The target is a peptidase inhibitor I78 family protein from Palleronia.

Target sequence: MTNPIRFALVLSALGLAGCVDDTDMSSAAPDLVSQGEMPRFCRGAAAEEFSARPMDVITLPAEPDQGMYTVPGQIDDLFFYCTFSAEGRLVGVDRA

Starting minibinder sequence: QNPSSKKKEERRKRYFKVGRRLMKAFRRLLKKLGFSPEAQDEEVEELTTEALAELIKIAEKEGVDIEELFEKFIKELEKYAA

This is the structural model for those sequences.
Amino acid sequence: MTNPIRFALVLSALGLAGCVDDTDMSSAAPDLVSQGEMPRFCRGAAAEEFSARPMDVITLPAEPDQGMYTVPGQIDDLFFYCTFSAEGRLVGVDRA
Amino acid sequence: QNPSSKKKEERRKRYFKVGRRLMKAFRRLLKKLGFSPEAQDEEVEELTTEALAELIKIAEKEGVDIEELFEKFIKELEKYAA
Repeated sequence: MTNPIRFALVLSALGLAGCVDDTDMSSAAPDLVSQGEMPRFCRGAAAEEFSARPMDVITLPAEPDQGMYTVPGQIDDLFFYCTFSAEGRLVGVDRA
Repeated sequence: QNPSSKKKEERRKRYFKVGRRLMKAFRRLLKKLGFSPEAQDEEVEELTTEALAELIKIAEKEGVDIEELFEKFIKELEKYAA
């Protein structure tokens, strides 16, 4: 139950003391990534693609785009985006 | 390019800047809390991704400047790291 303590730390700094959804629902389906998990998955995929450490990768929330999802990202001066299908399958990681 | 597209691009650059600052702030906090270097690296990337997503969500929903939200967040975070 370490997640609630970490989550409370983050939310307390924002002044949000209300009801917090700390349910973490990860689908067991291979290759399918929920929209909320897309930035995390994209971070790992981009790190591998561009030979960077995941901690040096910044990803933004997934944006719906014509029935798919696009996750913008940056590694130092390199801008990139990950594309996920409507079902949540990683389609590609491309330089911007 | 139209002004709307340029404005969106500038907003994303601000988000990335906040993301880098969050990463540095979380790294300092975890170091003060005694996390090992390996645990710092793992936790920093998760915390940064989660916090950035929440700050962006609030900024877009409320129509406020994400840098302003970030400064409030860091101020609160420093209380726990003091």

All structures and binding outcomes here are computed predictions, and none comes from an experiment.

## Position 56

Problem: Does valine in place of the binder's Ile56 weaken or strengthen binding to the target?

Solution: Neither; predicted binding is steady. Both side chains rest against the target's Pro61, so isoleucine's extra carbon seems dispensable. The starting design remains the baseline, the design against which each variant is judged.

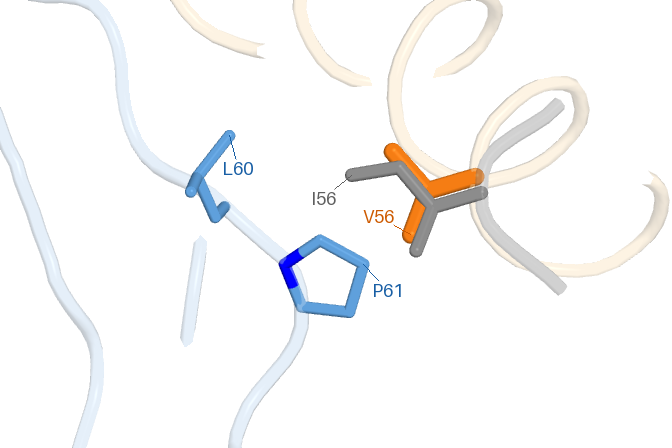
Valine (orange) in place of the binder's Ile56 (gray), with target Leu60 and Pro61 in blue. Each close-up shows one of several predicted models, with close polar atoms joined by dashes; a bond that most other predictions lack is treated as absent in the text.

## Position 45

Problem: Would alanine in place of the binder's Glu45 tighten or loosen the grip on the target?

Solution: Tighten it, by prediction. On helix 2, glutamate forms a salt bridge with target Arg43. Alanine gives up the charge pairing but still lies against Arg43, and also meets target Pro54 as the binder shifts. A small side chain may let the helix settle more comfortably. This variant becomes the baseline.

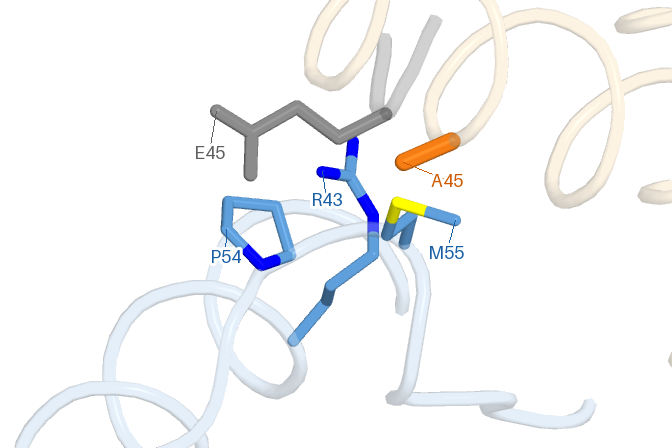
Alanine in place of Glu45, with target Arg43, Pro54 and Met55.

## Positions 12 and 27

Problem: Do glutamate in place of Arg12 and lysine in place of Arg27 strengthen the binder's hold?

Solution: No, predicted binding stays about the same. On helix 1, Glu12 keeps arginine's contacts with target Leu60 and Pro72, but the salt bridge to target Glu63 gives way to neighbouring negative charges. Lys27 preserves contact with target Met55, while binder Tyr80 loses target Phe7. The contacts do not explain why the charge reversal is tolerated. Neither change is kept.

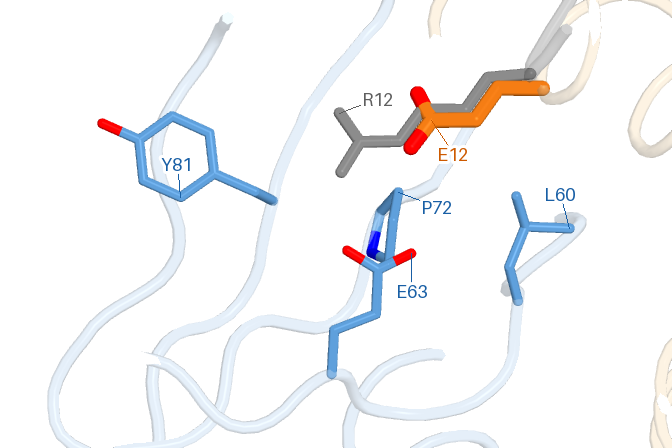
Glutamate in place of Arg12, with target Leu60, Glu63, Pro72 and Tyr81.

## Position 42

Problem: Does alanine in place of the binder's Glu42 weaken or strengthen binding?

Solution: Neither, in the model. This helix 2 glutamate only grazes target Arg43 and Pro54, so there is probably little to lose. Alanine makes no lasting contact, and a shift brings binder Glu46 against target Arg40. The baseline stands.

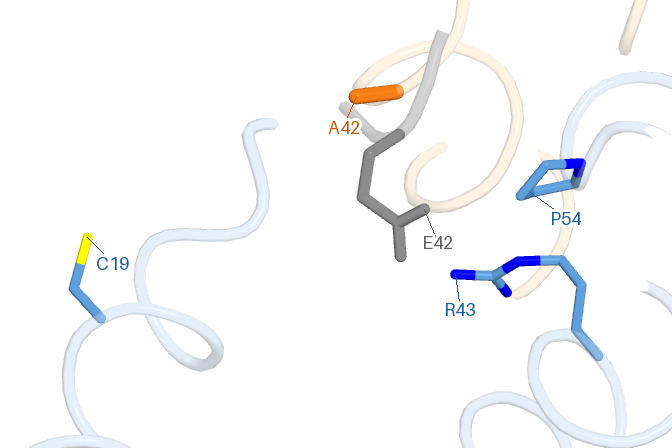
Alanine in place of Glu42, with target Cys19, Arg43 and Pro54.

## Methionine at position 16

Problem: Would methionine in place of the binder's Phe16 tighten or loosen the grip?

Solution: Loosen it, the prediction says. From helix 1, phenylalanine nestles among target Ile58, Leu60, Pro72, Gly73, Gln74 and Phe79. Methionine misses Phe79, the binder moves, and its Tyr80 leaves target Phe7. A flexible chain, though hydrophobic, may fill this largely nonpolar patch less well than a flat ring. Phe16 stays.

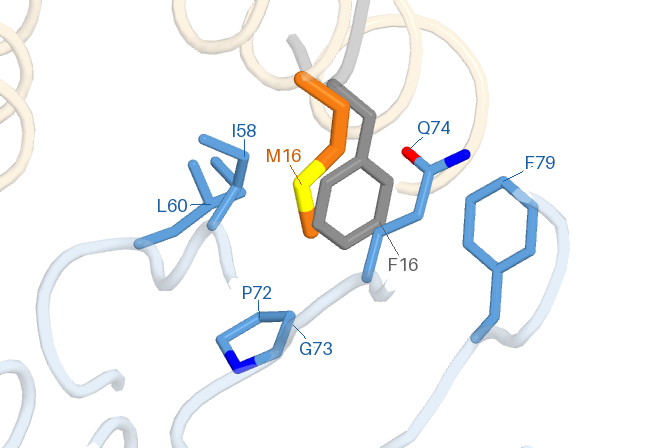
Methionine in place of Phe16, with target Ile58, Leu60, Pro72, Gly73, Gln74 and Phe79.

## Glutamine at position 16

Problem: Does glutamine in place of the binder's Phe16 strengthen binding?

Solution: No, predicted binding gets much weaker. In a shifted pose, glutamine retains target Ile58, Leu60 and Gln74 but loses Pro72, Gly73 and Phe79. Its polar amide is probably a poor substitute for the ring, since burying an amide costs it hydrogen bonds to water. The change is dropped.

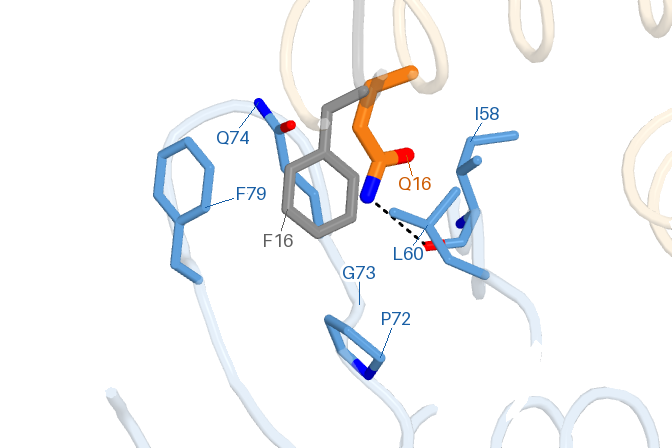
Glutamine in place of Phe16, with target Ile58, Leu60, Pro72, Gly73, Gln74 and Phe79.

## Position 80

Problem: Does methionine in place of the binder's Tyr80 weaken or strengthen binding?

Solution: Neither; computed binding holds level. On helix 3, tyrosine leans on target Thr2 and Phe7, whereas methionine merely brushes target Asn3. The binder repositions, and its Glu46 meets target Arg40. The ring's contacts appear to add little, and the baseline is unchanged.

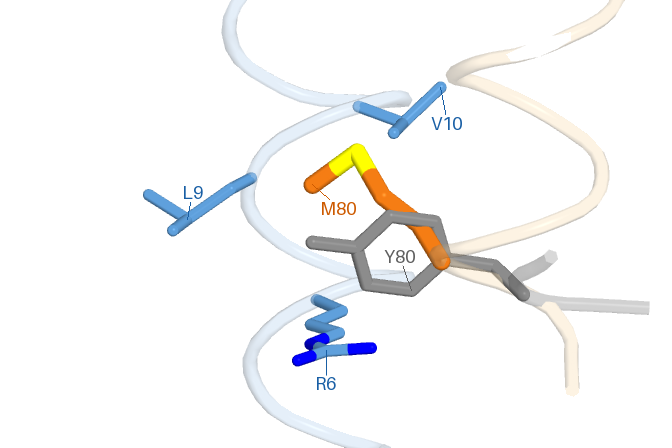
Methionine in place of Tyr80, with the old binder overlaid on the new pose beside target Arg6, Leu9 and Val10.

## Position 47

Problem: Would phenylalanine in place of the binder's Leu47 tighten or loosen the grip?

Solution: Neither is expected. This helix 2 leucine touches target Leu14, while phenylalanine finds no consistent partner once the pose adjusts. That suggests the Leu14 contact bears little load. The baseline keeps Leu47.

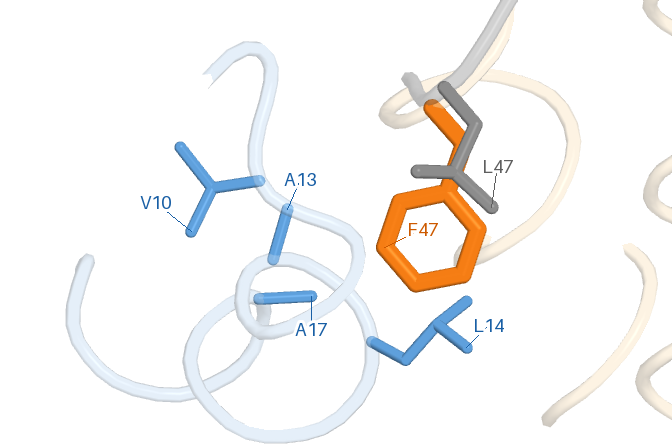
Phenylalanine in place of Leu47, with target Val10, Ala13, Leu14 and Ala17.

## Positions 50 and 52

Problem: Do leucine in place of Glu50 and histidine in place of Leu52 strengthen the binder's hold?

Solution: No, modelled binding falls sharply. On helix 2, Leu52 sits against target Leu60, but histidine only skims target Ile58, Thr59 and Leu60. Position 50 loses a faint touch on target Ala13, the pose moves, and binder Tyr80 parts from target Phe7. Losing the hydrophobic leucine pairing is a plausible cause, though this variant cannot separate the changes. Both are discarded.

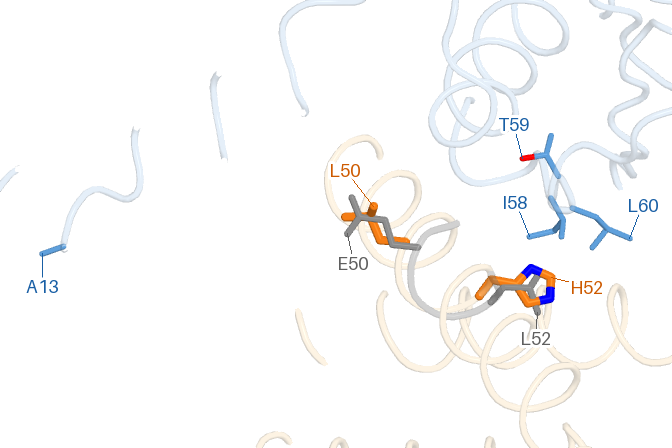
Histidine in place of Leu52 and leucine in place of Glu50, with target Ala13, Ile58, Thr59 and Leu60.

## Position 20

Problem: Does tryptophan in place of the binder's Arg20 weaken or strengthen binding?

Solution: Neither; the prediction is about the same. Tryptophan keeps the hydrogen bond from helix 1 to target Gln74 and spreads over target Asp56, Val57, Ile58 and Gln74. As the binder shifts, its Phe73 gains target Leu11 and its Tyr80 loses target Phe7. More contact need not mean stronger predicted binding. Arg20 stays.

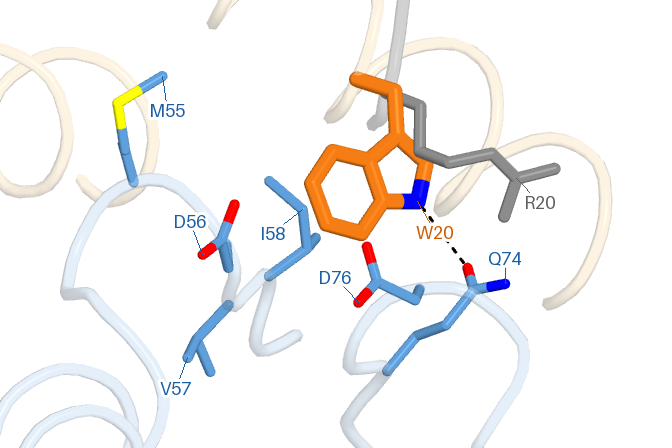
Tryptophan in place of Arg20, with target Met55, Asp56, Val57, Ile58, Gln74 and Asp76.

## Positions 16 and 46

Problem: Would asparagine in place of Phe16 and valine in place of Glu46 tighten or loosen the binder's grip?

Solution: Loosen it greatly, by prediction. The binder can no longer be placed reliably, so its new contacts are unknown. In the baseline, Glu46 only lightly meets target Arg40 and Arg43, while Phe16 fills the patch around target Leu60 and Phe79. Earlier variants make the missing ring the likelier cause, though valine may contribute. Neither change is kept.

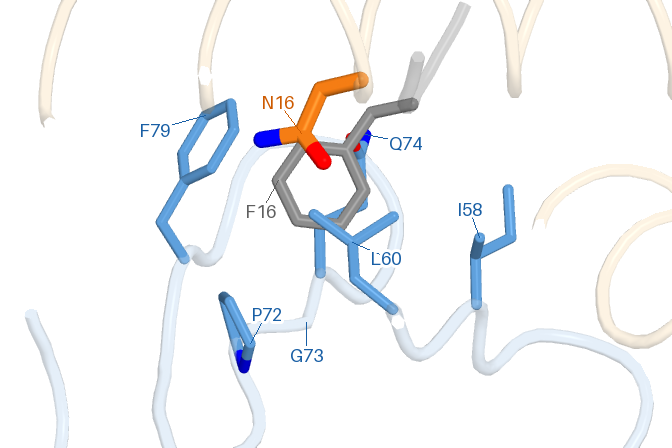
Asparagine in place of Phe16, with target Ile58, Leu60, Pro72, Gly73, Gln74 and Phe79.

## Positions 30 and 50

Problem: Do histidine in place of Leu30 and leucine in place of Glu50 strengthen the binder's hold?

Solution: No, computed binding stays about level. Position 30, on helix 1, has no lasting target contact either way, and position 50 trades a glancing touch on target Ala13 for one on Ala17. In the altered pose, binder Glu46 and Phe73 gain target Arg40 and Leu14 respectively, binder Arg27 nears the similarly charged target Arg53, and binder Tyr80 loses target Phe7. Tolerance of Leu50 here points toward His52 as the earlier problem. The baseline stands.

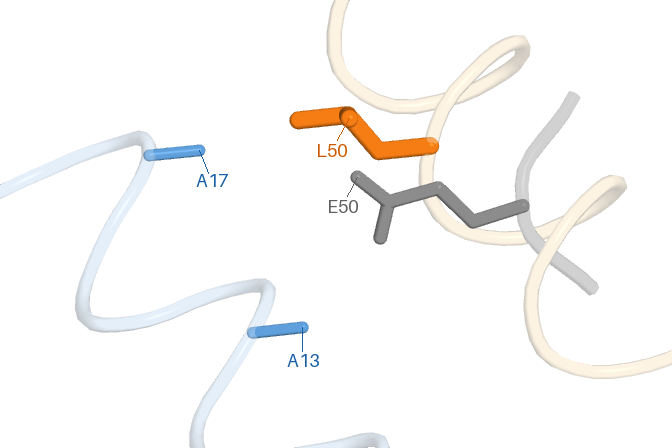
Leucine in place of Glu50, with target Ala13 and Ala17.

## Positions 80 and 82

Problem: Do alanine in place of Tyr80 and glutamine in place of Ala82 weaken or strengthen the binder's hold?

Solution: They strengthen it, in the model. Ala80 gives up tyrosine's contacts with target Thr2 and Phe7, and position 82, at the binder's tip, has no stable partner before or after. The pose shifts, but the contacts do not explain the gain, and neither change can be credited alone. Both join Ala45 in the new baseline.

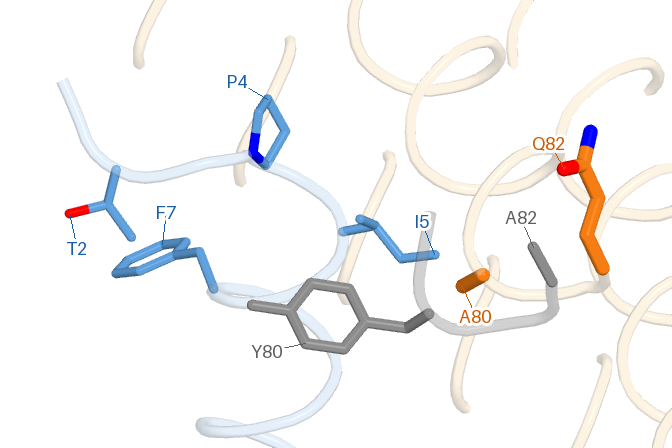
Alanine in place of Tyr80 and glutamine in place of Ala82, with target Thr2, Pro4, Ile5 and Phe7.

## Position 45 revisited

Problem: Would glutamate in place of the binder's Ala45 tighten or loosen the grip?

Solution: It is predicted to loosen it. Glutamate keeps alanine's contacts with target Arg43 and Pro54 and restores the salt bridge to Arg43, while the binder shifts. Since both residues reach Pro54 here, alanine's advantage probably lies in its small size, or in avoiding the cost of partly burying a charge. Ala45 stays.

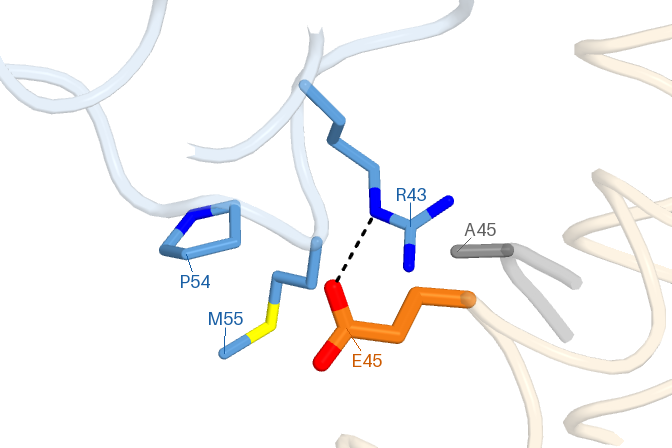
Glutamate in place of Ala45, with target Arg43, Pro54 and Met55.

## Tyrosine at position 16

Problem: Does tyrosine in place of the binder's Phe16 strengthen binding?

Solution: No, predicted binding is much the same. Tyrosine loses target Pro72 but retains Ile58, Leu60, Gly73, Gln74 and Phe79, adding a hydrogen bond to the Gly73 backbone. An aromatic ring that reaches Phe79 seems to be what matters. The baseline keeps phenylalanine.

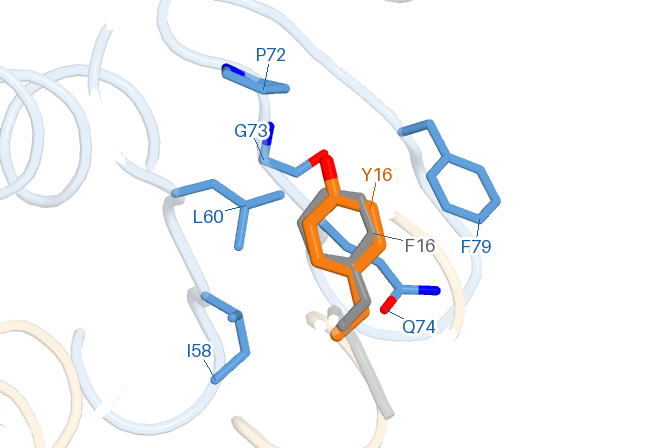
Tyrosine in place of Phe16, with target Ile58, Leu60, Pro72, Gly73, Gln74 and Phe79.

## Position 44

Problem: Does alanine in place of the binder's Val44 weaken or strengthen binding?

Solution: It strengthens predicted binding. Neither residue makes a lasting target contact, so the effect is presumably indirect. Alanine favors helices more than beta-branched valine does, and may steady helix 2 or alter its seating, consistent with the shifted pose. This variant becomes the baseline.

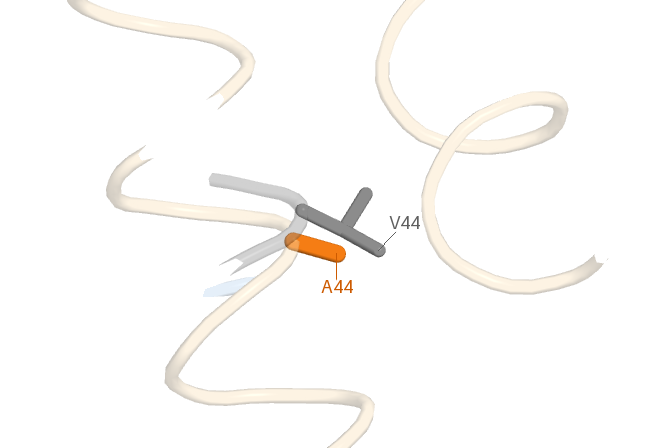
Alanine in place of Val44, with no target residue near enough to show.

## Positions 47 and 52

Problem: Would isoleucine in place of Leu47 and methionine in place of Leu52 tighten or loosen the binder's grip?

Solution: Loosen it, the model indicates. Leu47 now only grazes target Leu11 and Leu16, whereas isoleucine settles against target Phe7 and Leu11 in a shifted pose. Met52, however, keeps just a trace of leucine's contact with target Leu60. That loss echoes the histidine variant and may be responsible, though position 52 never changes alone. Both changes are dropped.

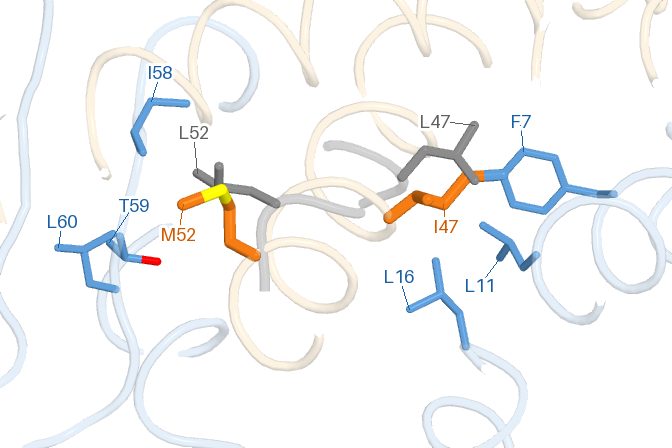
Isoleucine in place of Leu47 and methionine in place of Leu52, with target Phe7, Leu11, Leu16, Ile58, Thr59 and Leu60.

## What the predictions favor

The best design carries alanine in place of Val44, Glu45 and Tyr80, and glutamine in place of Ala82. It is predicted to bind far better than the starting design, and its interface is modelled with confidence.

Final sequence: QNPSSKKKEERRKRYFKVGRRLMKAFRRLLKKLGFSPEAQDEEAAELTTEALAELIKIAEKEGVDIEELFEKFIKELEKAAQ

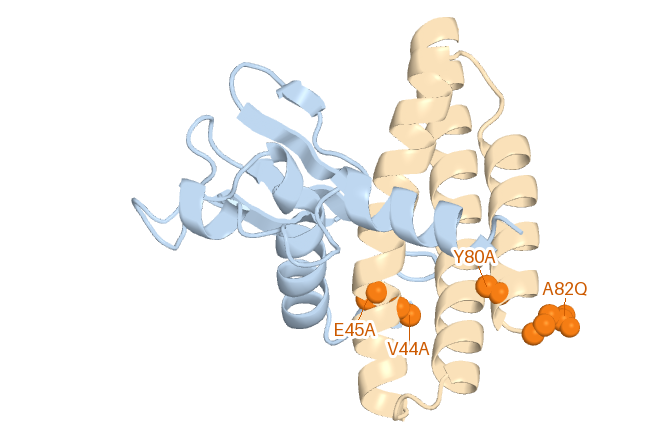
The final complex, with the target pale blue, the binder pale orange and side chains that differ from the start as orange spheres.

The predictions favor an aromatic ring, phenylalanine or tyrosine, at binder position 16, set among target Ile58, Leu60, Gly73, Gln74 and Phe79. Less directly, they favor binder Leu52 against target Leu60. Around this core, binder Tyr15 also touches target Leu60, binder Met23 meets target Met55, and binder Ile56, for which valine also serves, meets target Pro61.

Polar contacts complete the modelled interface. Binder Lys8 and Arg12 pair with target Glu63, binder Arg20 hydrogen-bonds to target Gln74, and binder Glu46 and Thr49 engage target Arg43, although positions 12 and 20 tolerate quite different side chains. Alanine is favored at binder position 45, facing target Arg43 and Pro54, and at neighbouring position 44. Binder Ala80 and Gln82 are supported only as a pair.

The predictions argue against nonaromatic residues at binder position 16, especially polar ones, against loosening the contact between binder position 52 and target Leu60, and against glutamate at binder position 45, despite the salt bridge it offers.